Interviewer: A tryptophan sits among the charged and polar residues of this site on a DUF7888 domain-containing protein from Bipolaris.

The target sequence is: MRFSIVFLAGTAALTNAAAVPHPPQGSNAVAILFPINNWNSARETFTQSTVDAMWARNPDRNRWVAAVCYNMKWDVANRGGISDVASVKLSMGALNTDYDCFYIGRHNSLWTRGDGGYINLAVVSDNRFCSFDGRTSDLDCR

The starting antibody Fv is: VH: EVQLQESGPSLVKPSQTLSLTCSVTGDSFSAKYWNWIRKFPGNKLEYMGYIHYQGWTYYSPSLKSRISITRDTSKNQHYLQLNSVTSEDTATYYCASPQRGILSSMAYWGQGTTLTVSS VL: DIVMTQSHKFMSTSVGHRVSITCKASQDIGNEVAWYQQKPGQSPKLLIYWASERYTGVPDRFTGSGSGTDFTLTISNVQSEDLADYFCQQSYSVPRTFGGGTKLEIK

The two are predicted to dock like this:
């Protein structure tokens, strides 16, 4: 199941509303804005902050062994072994991109395109179960 | 490119253990999941299980009590054992592997080896 | 387990014609379908993955479509070498499950 969240700001804003649950309804003030005027910095901050928030709010750390946000094509070995995917749109003026953010369970693998550091991909994982390959940016969770 | 080849006996007696070898050549990244699939005489394909290159396994529930998949990474081989076979296990056995980037579909298949369970 | 159903066990056509082979999943699997071709005496060969993506080296006359539960493999401008069994596979979860196959005959 997927859903989309749109951030509204002339400056990129980072909130916990970008995680899995919908933001509080009726809120027009989305965050205290930092003047992030660099699209690369906005994306890097978004991915890292979002997976950190997802990990902090992990509903079952025995089941979900990694949190991922990624805005390029991906595949998993077992689609039934990931959480619902949250589609999150980050915008800065006319620039925008959509991230898929989700948890991955054990006995699964994530394939990525292998391109781009925190602009495109952030991962937080339980190192007892998961290994991240720095060359390919693939994740394997046993 | 990955190449796969099955080897083993073509005939096994009921109640014995079927043992097959899959030999893998080529890029080891493409062999991340080493799968076994069989095709019955009635043209039905059945997924049996896999071993991941880091060692964990999955076995289809219908076979879980009888199946074992193991590997020898130094030889680029993985092995299928199926215990207590009956005539219902007569099939063509394939090893198969996804390509990197397409984890859930079998891009590479061995030639297949036909195994008959008969007295 | 996810059940994959190919409703036609046999289909017959002529060279140059167009044929569509269908596959239905027992639940919503998004685009997680692969199609395989198996010619007599050969191993299965991957044709299509993610419902519509052609695998390397597969001719343009093979196209895949569908999402959710209903999927179609279409072969346009059928050639005599397309005589084969065609299987769909759900690629959503383990165990992988296959349709019963559709045998394509060329007249």
């Amino acid at each position: 199941m997927r859903f989309s969240i749109v951030f509204l700001a002339g400056t990129a804003a980072l909130t916990n509303a970008a995680a899995v649950p919908h933001p509080p309804q009726g809120s027009n003030a989305v965050a205290i804005l930092f003047p992030i005027n660099n699209w690369n910095s906005a994306r890097e901050t978004f991915t890292q902050s979002t997976v950190d928030a997802m990990w902090a709010r992990n509903p079952d750390r025995n089941r979900w062994v990694a949190a991922v946000c990624y805005n390029m094509k991906w595949d998993v070995a077992n689609r039934g072994g990931i959480s619902d995917v949250a589609s999150v749109k980050l915008s800065m003026g006319a620039l925008n991109t959509d991230y898929d953010c989700f948890y991955i369970g054990r006995h699964n693998s994530l394939w990525t395109r292998g391109d781009g550091g925190y602009i495109n991909l952030a991962v937080v994982s339980d190192n007892r179960f998961c290994s991240f390959d720095g060359r390919t940016s693939d994740l394997d969770c046993r | 490119e990955v190449q796969l080849q099955e080897s083993g006996p073509s005939l096994v007696k009921p109640s014995q253990t079927l043992s097959l070898t899959c030999s893998v050549t080529g890029d080891s990244f493409s062999a991340k999941y080493w799968n076994w699939i069989r095709k019955f005489p009635g043209n039905k394909l059945e997924y049996m299980g896999y071993i991941h290159y880091q060692g964990w396994t999955y076995y289809s529930p219908s076979l879980k009590s009888r199946i074992s998949i193991t590997r020898d990474t130094s030889k680029n081989q993985h092995y299928l054992q199926l215990n207590s076979v009956t005539s219902e296990d007569t099939a063509t056995y394939y090893c198969a592997s996804p390509q990197r980037g397409i984890l859930s579909s079998m891009a590479y298949w061995g030639q297949g080896t036909t195994l008959t369970v008969s007295s | 387990d996810i059940v994959m159903t190919q409703s036609h066990k046999f289909m017959s056509t002529s060279v140059g014609h167009r044929v569509s082979i269908t596959c239905k999943a027992s639940q919503d699997i998004g685009n997680e379908v692969a199609w395989y071709q198996q010619k007599p005496g050969q191993s299965p060969k991957l044709l299509i993955y993610w419902a519509s993506e052609r695998y390397t080296g597969v001719p343009d006359r093979f196209t895949g479509s569908g999402s959710g539960t209903d999927f179609t493999l279409t072969i346009s401008n059928v050639q005599s070498e397309d005589l084969a069994d065609y299987f769909c596979q759900q690629s959503y979860s383990v165990p992988r499950t296959f349709g019963g196959g559709t045998k394509l005959e060329i007249k």

How should we read the trials?

Designer: All structures and outcomes here come from computation, not laboratory measurement. HC and LC mark the antibody's heavy and light chains, each numbered sequentially, and residues without a chain label belong to the target. Each trial is compared with the working design, the best so far.

Interviewer: What do HC I102R and HC L103K do in CDR-H3?

Designer: HC I102 only grazes D75, while HC L103 lies against V76, A77, S109 and W111 and hydrogen-bonds to D75 through its backbone. The pair is predicted to diminish binding sharply. No reliable pose emerges. Burying charge on that largely nonpolar patch is probably costly, though neither replacement is isolated.

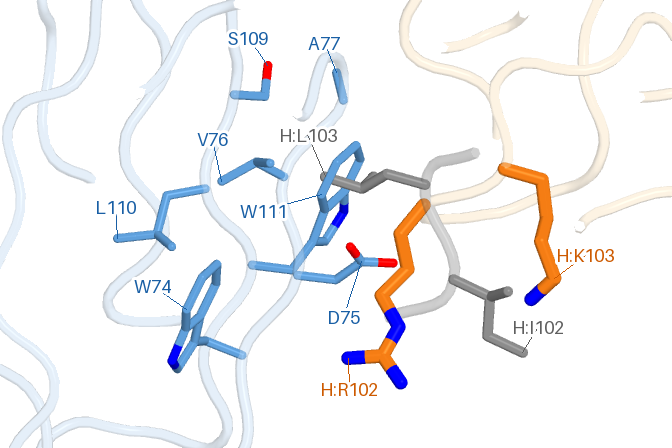
HC L103K and HC I102R near target D75, V76, A77 and W111, with old side chains gray, new ones orange and target residues blue. Each close-up shows one of several predicted models, with close polar atoms joined by dashes; the text counts only contacts that most of the models share.

Interviewer: What about HC K32P, HC Q54N and HC Y58D?

Designer: HC K32 forms salt bridges with D138 and D140, HC Q54 hydrogen-bonds to S131, and HC Y58 has no lasting contact. This variant is far less likely to bind, by the model. Its placement is uncertain, but proline cannot pair with those aspartates and may distort CDR-H1.

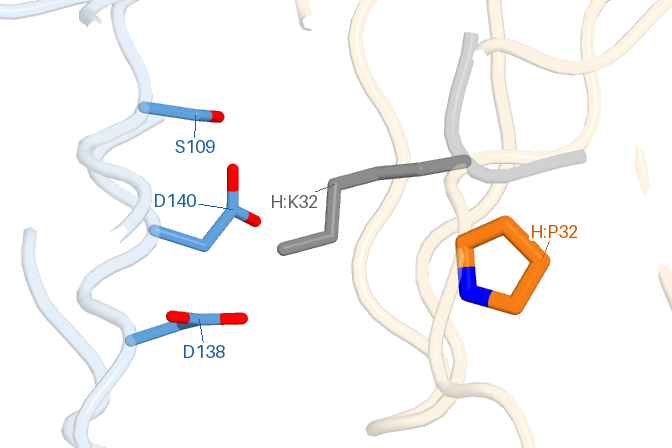
HC K32P beside target S109, D138 and D140.

Interviewer: And HC W56R with LC W50R and LC Y92S?

Designer: HC W56 covers H107, D140, C141 and R142, and LC W50 meets K73 and D75. LC Y92 rests on R79 and G80, with hydrogen bonds between the backbones. Predicted affinity is much lower. No convincing complex forms, plausibly because broad aromatic surfaces disappear from both chains.

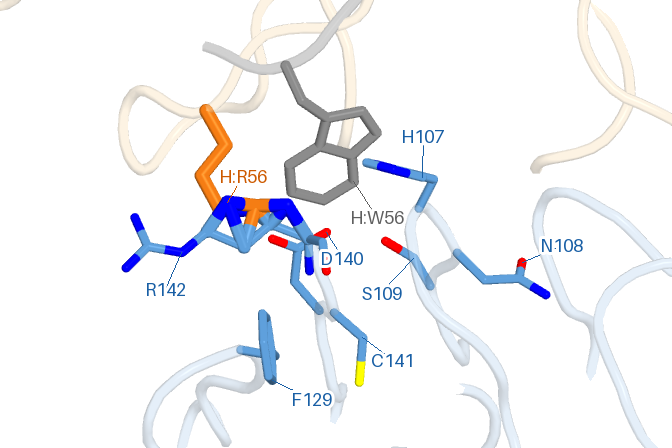
HC W56R with target H107, D140, C141 and R142.

Interviewer: How do HC Y33Q and HC Y53K fare?

Designer: HC Y33 contacts A77 and S109, hydrogen-bonding to the latter, while HC Y53 brushes D140. The variant underperforms badly in silico. The glutamine hardly reaches S109, the lysine finds no steady partner, and HC W56 loses H107. The missing ring at HC position 33 may loosen this region.

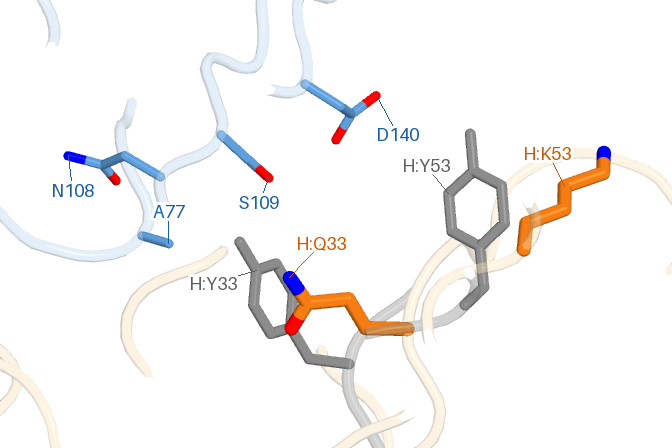
HC Y33Q and HC Y53K near target A77, S109 and D140.

Interviewer: What happens with HC K32P and HC L103P together?

Designer: The lysine pairs with D138 and D140, and the leucine fills the patch beside W111. The prolines are predicted to destabilize the complex severely. There is no dependable pose, and either lost side-chain contacts or constrained loop backbones could be responsible.

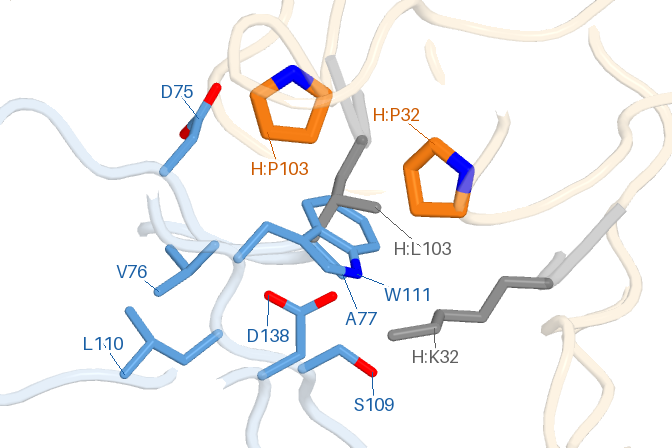
HC L103P and HC K32P with target V76, A77, W111 and D138.

Interviewer: How about HC Y33F with LC Y92D?

Designer: HC Y33 hydrogen-bonds to S109 and touches A77, while LC Y92 lies along R79 and G80. Binding is much less likely, by the model, which cannot place the variant confidently. Phenylalanine lacks the hydroxyl and aspartate lacks the whole ring, so either loss could matter.

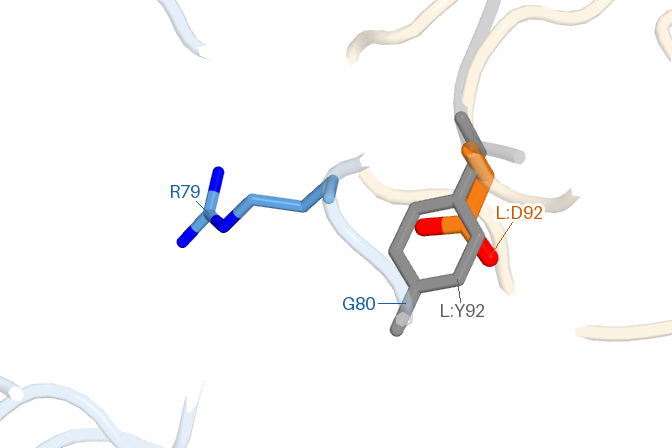
LC Y92D, overlaid on the earlier design's pose, beside target R79 and G80.

Interviewer: What does HC Y50F do alone?

Designer: HC Y50 makes only glancing contact with H107. Predicted affinity is lower with the replacement. Phenylalanine holds no steady contact, and HC W56 also comes off H107, suggesting that the hydroxyl helps organize this corner.

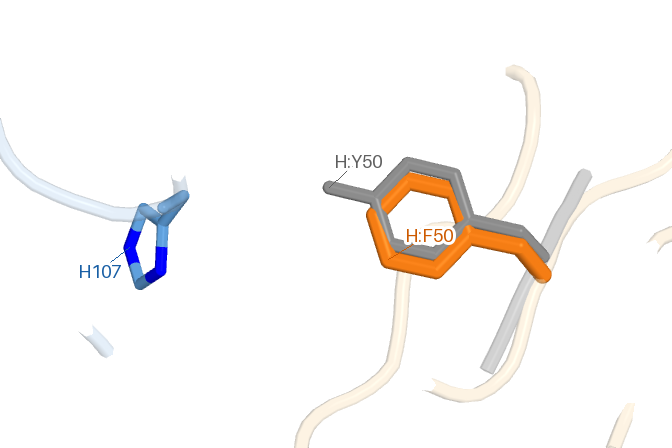
HC Y50F next to target H107.

Interviewer: And HC S104R?

Designer: The serine sits lightly against D75, V76 and A77. Arginine is predicted to diminish binding greatly. It gains a salt bridge to D75, a hydrogen bond to the V76 backbone and packing against V76 and A77, while HC W56 picks up N108. However, its charge lands near R79, and LC Y92 loses its backbone bonds to R79 and G80 and its packing on R79. Bulk and repulsion apparently cost more than the new contacts repay.

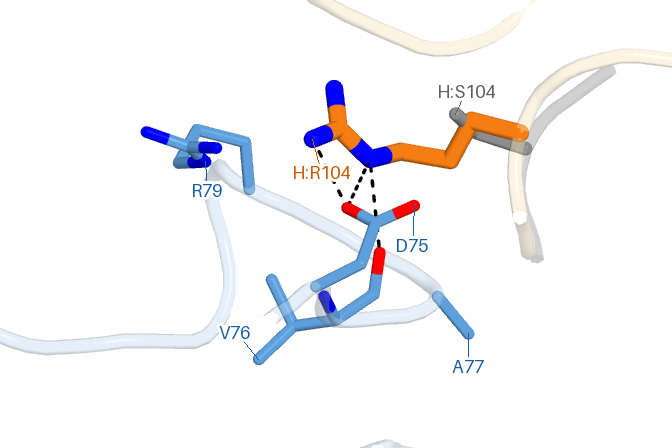
HC S104R among target D75, V76, A77 and R79.

Interviewer: What comes of HC Y33W, HC S104K and LC Y92W?

Designer: HC Y33 meets A77 and S109, HC S104 skims D75 through A77, and LC Y92 holds R79 and G80. In silico, the combination underperforms by a wide margin. No trustworthy pose results. Every side chain grows, so crowding is a reasonable guess.

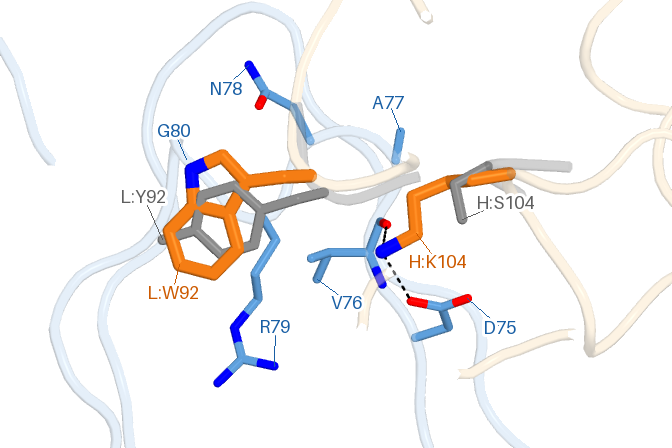
LC Y92W and HC S104K along target D75 through G80.

Interviewer: And HC Y50N, HC S104P and LC Y92K?

Designer: HC Y50 borders H107, HC S104 borders the D75 loop, and LC Y92 engages R79 and G80. The set is predicted to destabilize the complex strongly. Its geometry is unresolved, although proline could bend CDR-H3 and lysine could repel R79.

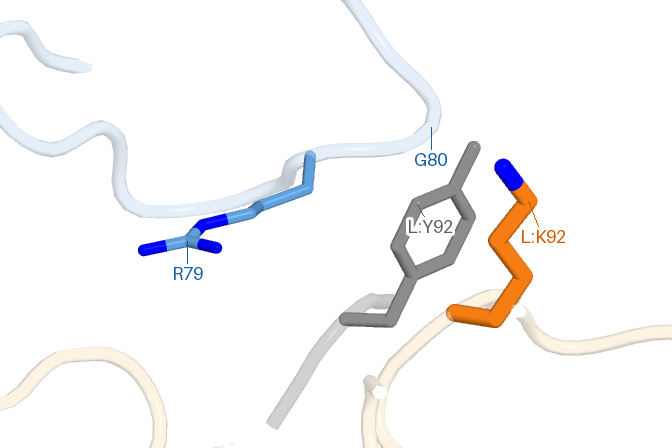
LC Y92K beside target R79 and G80.

Interviewer: What about LC E32Y in CDR-L1?

Designer: The glutamate sits near D75, which is also negative. The replacement is predicted to boost binding and joins the working design. Tyrosine settles against R79, so the gain probably combines relief from repulsion with a ring's ability to pack against arginine.

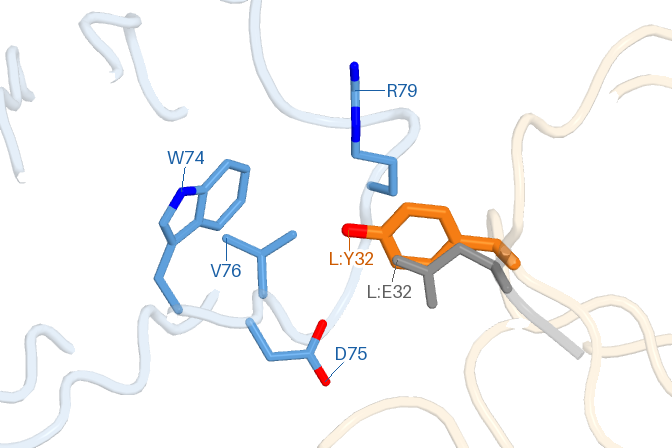
LC E32Y with target W74, D75, V76 and R79.

Interviewer: From there, what do HC W56H, LC Y32D and LC W50N do?

Designer: HC W56 spans H107 and D140 through R142, LC Y32 leans on R79, and LC W50 covers K73 and D75. Predicted affinity is far lower. Histidine retains only R142, and asparagine has no stable contact. The aspartate forms a salt bridge with R79 and HC K32 gains packing on D138, but these seemingly cannot offset the lost aromatic surface.

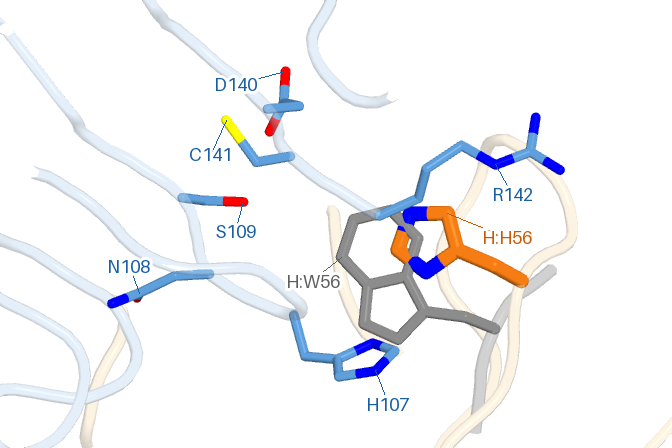
HC W56H with target H107, D140, C141 and R142.

Interviewer: How do HC Y53K, HC G101E and HC S105V fare?

Designer: HC Y53 grazes D140, HC G101 grazes D75 and W111, and HC S105 has no regular partner. This variant outperforms the working design in silico and takes its place. Of the new side chains, only glutamate engages the target, resting on W111. HC L103 gains L110, and HC R100 packs against D138 while losing a hydrogen bond to the T112 backbone. CDR-H3 may seat more snugly, but no single replacement can take the credit.

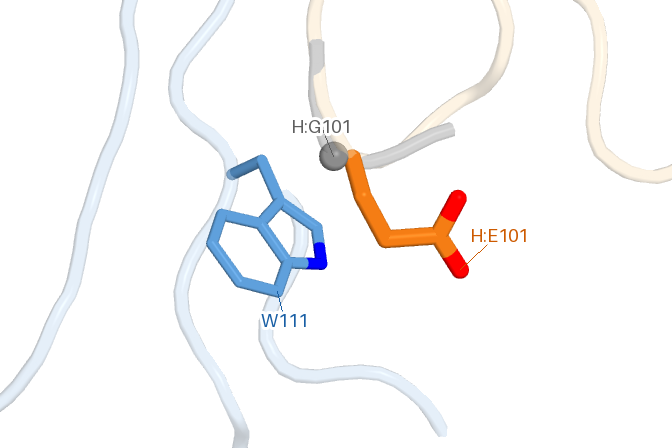
HC G101E beside target W111.

Interviewer: What about HC A31I with LC V94F?

Designer: HC A31 has no persistent contact, and LC V94 just reaches N78. The pair is predicted to stabilize the complex, so both are carried forward. Phenylalanine packs against N78, isoleucine stays unengaged, and HC S104 gains hydrogen bonds to D75. The ring may fill spare room, though its effect is not isolated.

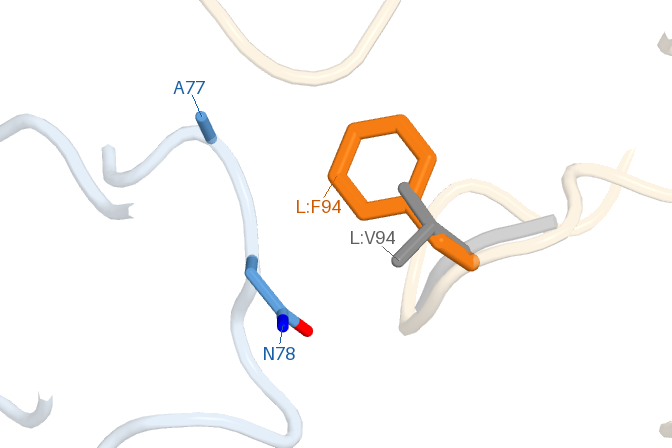
LC V94F near target A77 and N78.

Interviewer: And HC R100T?

Designer: The arginine contacts W111, T136 and D138, with a hydrogen bond to the T136 backbone and a salt bridge to D138. The variant is less likely to bind, by the model. Threonine scarcely meets W111, and HC K32 loses its packing on D138. Both reach and positive charge seem useful here.

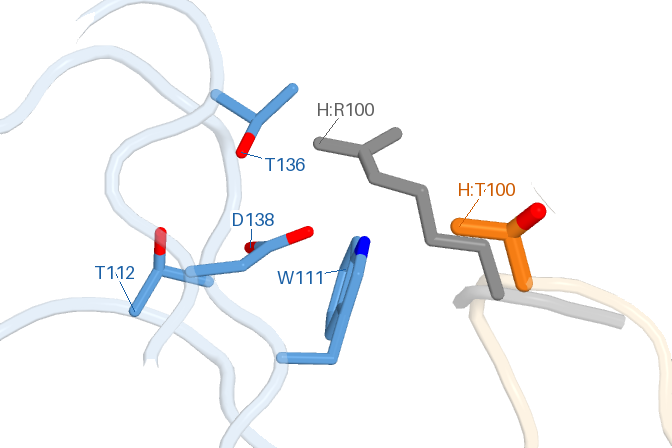
HC R100T with target W111, T112, T136 and D138.

Interviewer: Which design is best overall?

Designer: The one carrying HC A31I, HC Y53K, HC G101E, HC S105V, LC E32Y and LC V94F. Its predicted affinity is far higher than the starting design's, and its interface is modelled with confidence.

Its sequence is: VH: EVQLQESGPSLVKPSQTLSLTCSVTGDSFSIKYWNWIRKFPGNKLEYMGYIHKQGWTYYSPSLKSRISITRDTSKNQHYLQLNSVTSEDTATYYCASPQREILSVMAYWGQGTTLTVSS VL: DIVMTQSHKFMSTSVGHRVSITCKASQDIGNYVAWYQQKPGQSPKLLIYWASERYTGVPDRFTGSGSGTDFTLTISNVQSEDLADYFCQQSYSFPRTFGGGTKLEIK

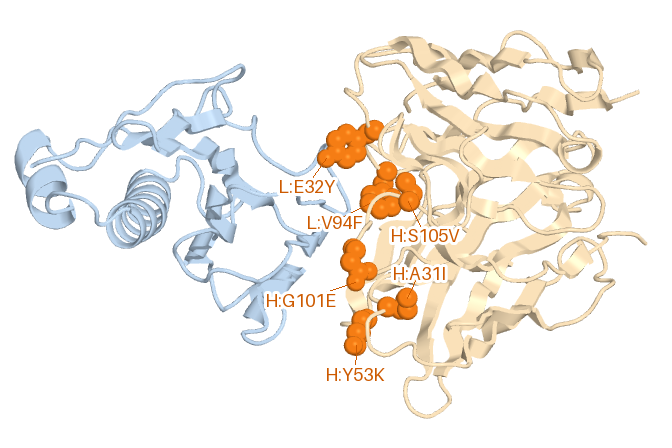
The whole final complex, with the target pale blue, the binder pale orange and side chains that differ from the start as orange spheres.

Interviewer: So what does this target want from a binder?

Designer: The predictions favor positive side chains facing D138 and D140, supplied by HC K32 and HC R100, and nonpolar HC L103 beside W111. They favor keeping the rings of HC Y33, HC W56, LC W50 and LC Y92, although the evidence for these, as for HC K32 and HC L103, comes from combined replacements. Single replacements support arginine at HC 100, tyrosine at HC 50 and tyrosine at LC 32, against R79. HC E101 on W111 and LC F94 on N78 add packing within favored combinations.

The predictions argue against a bulky positive residue at HC 104, where small, polar serine fits, and against glutamate at LC 32 near D75. They also disfavor prolines in the contacting heavy-chain loops and trading broad rings for small or charged side chains. A new salt bridge appears to be a poor bargain when established packing and backbone bonds are lost with it.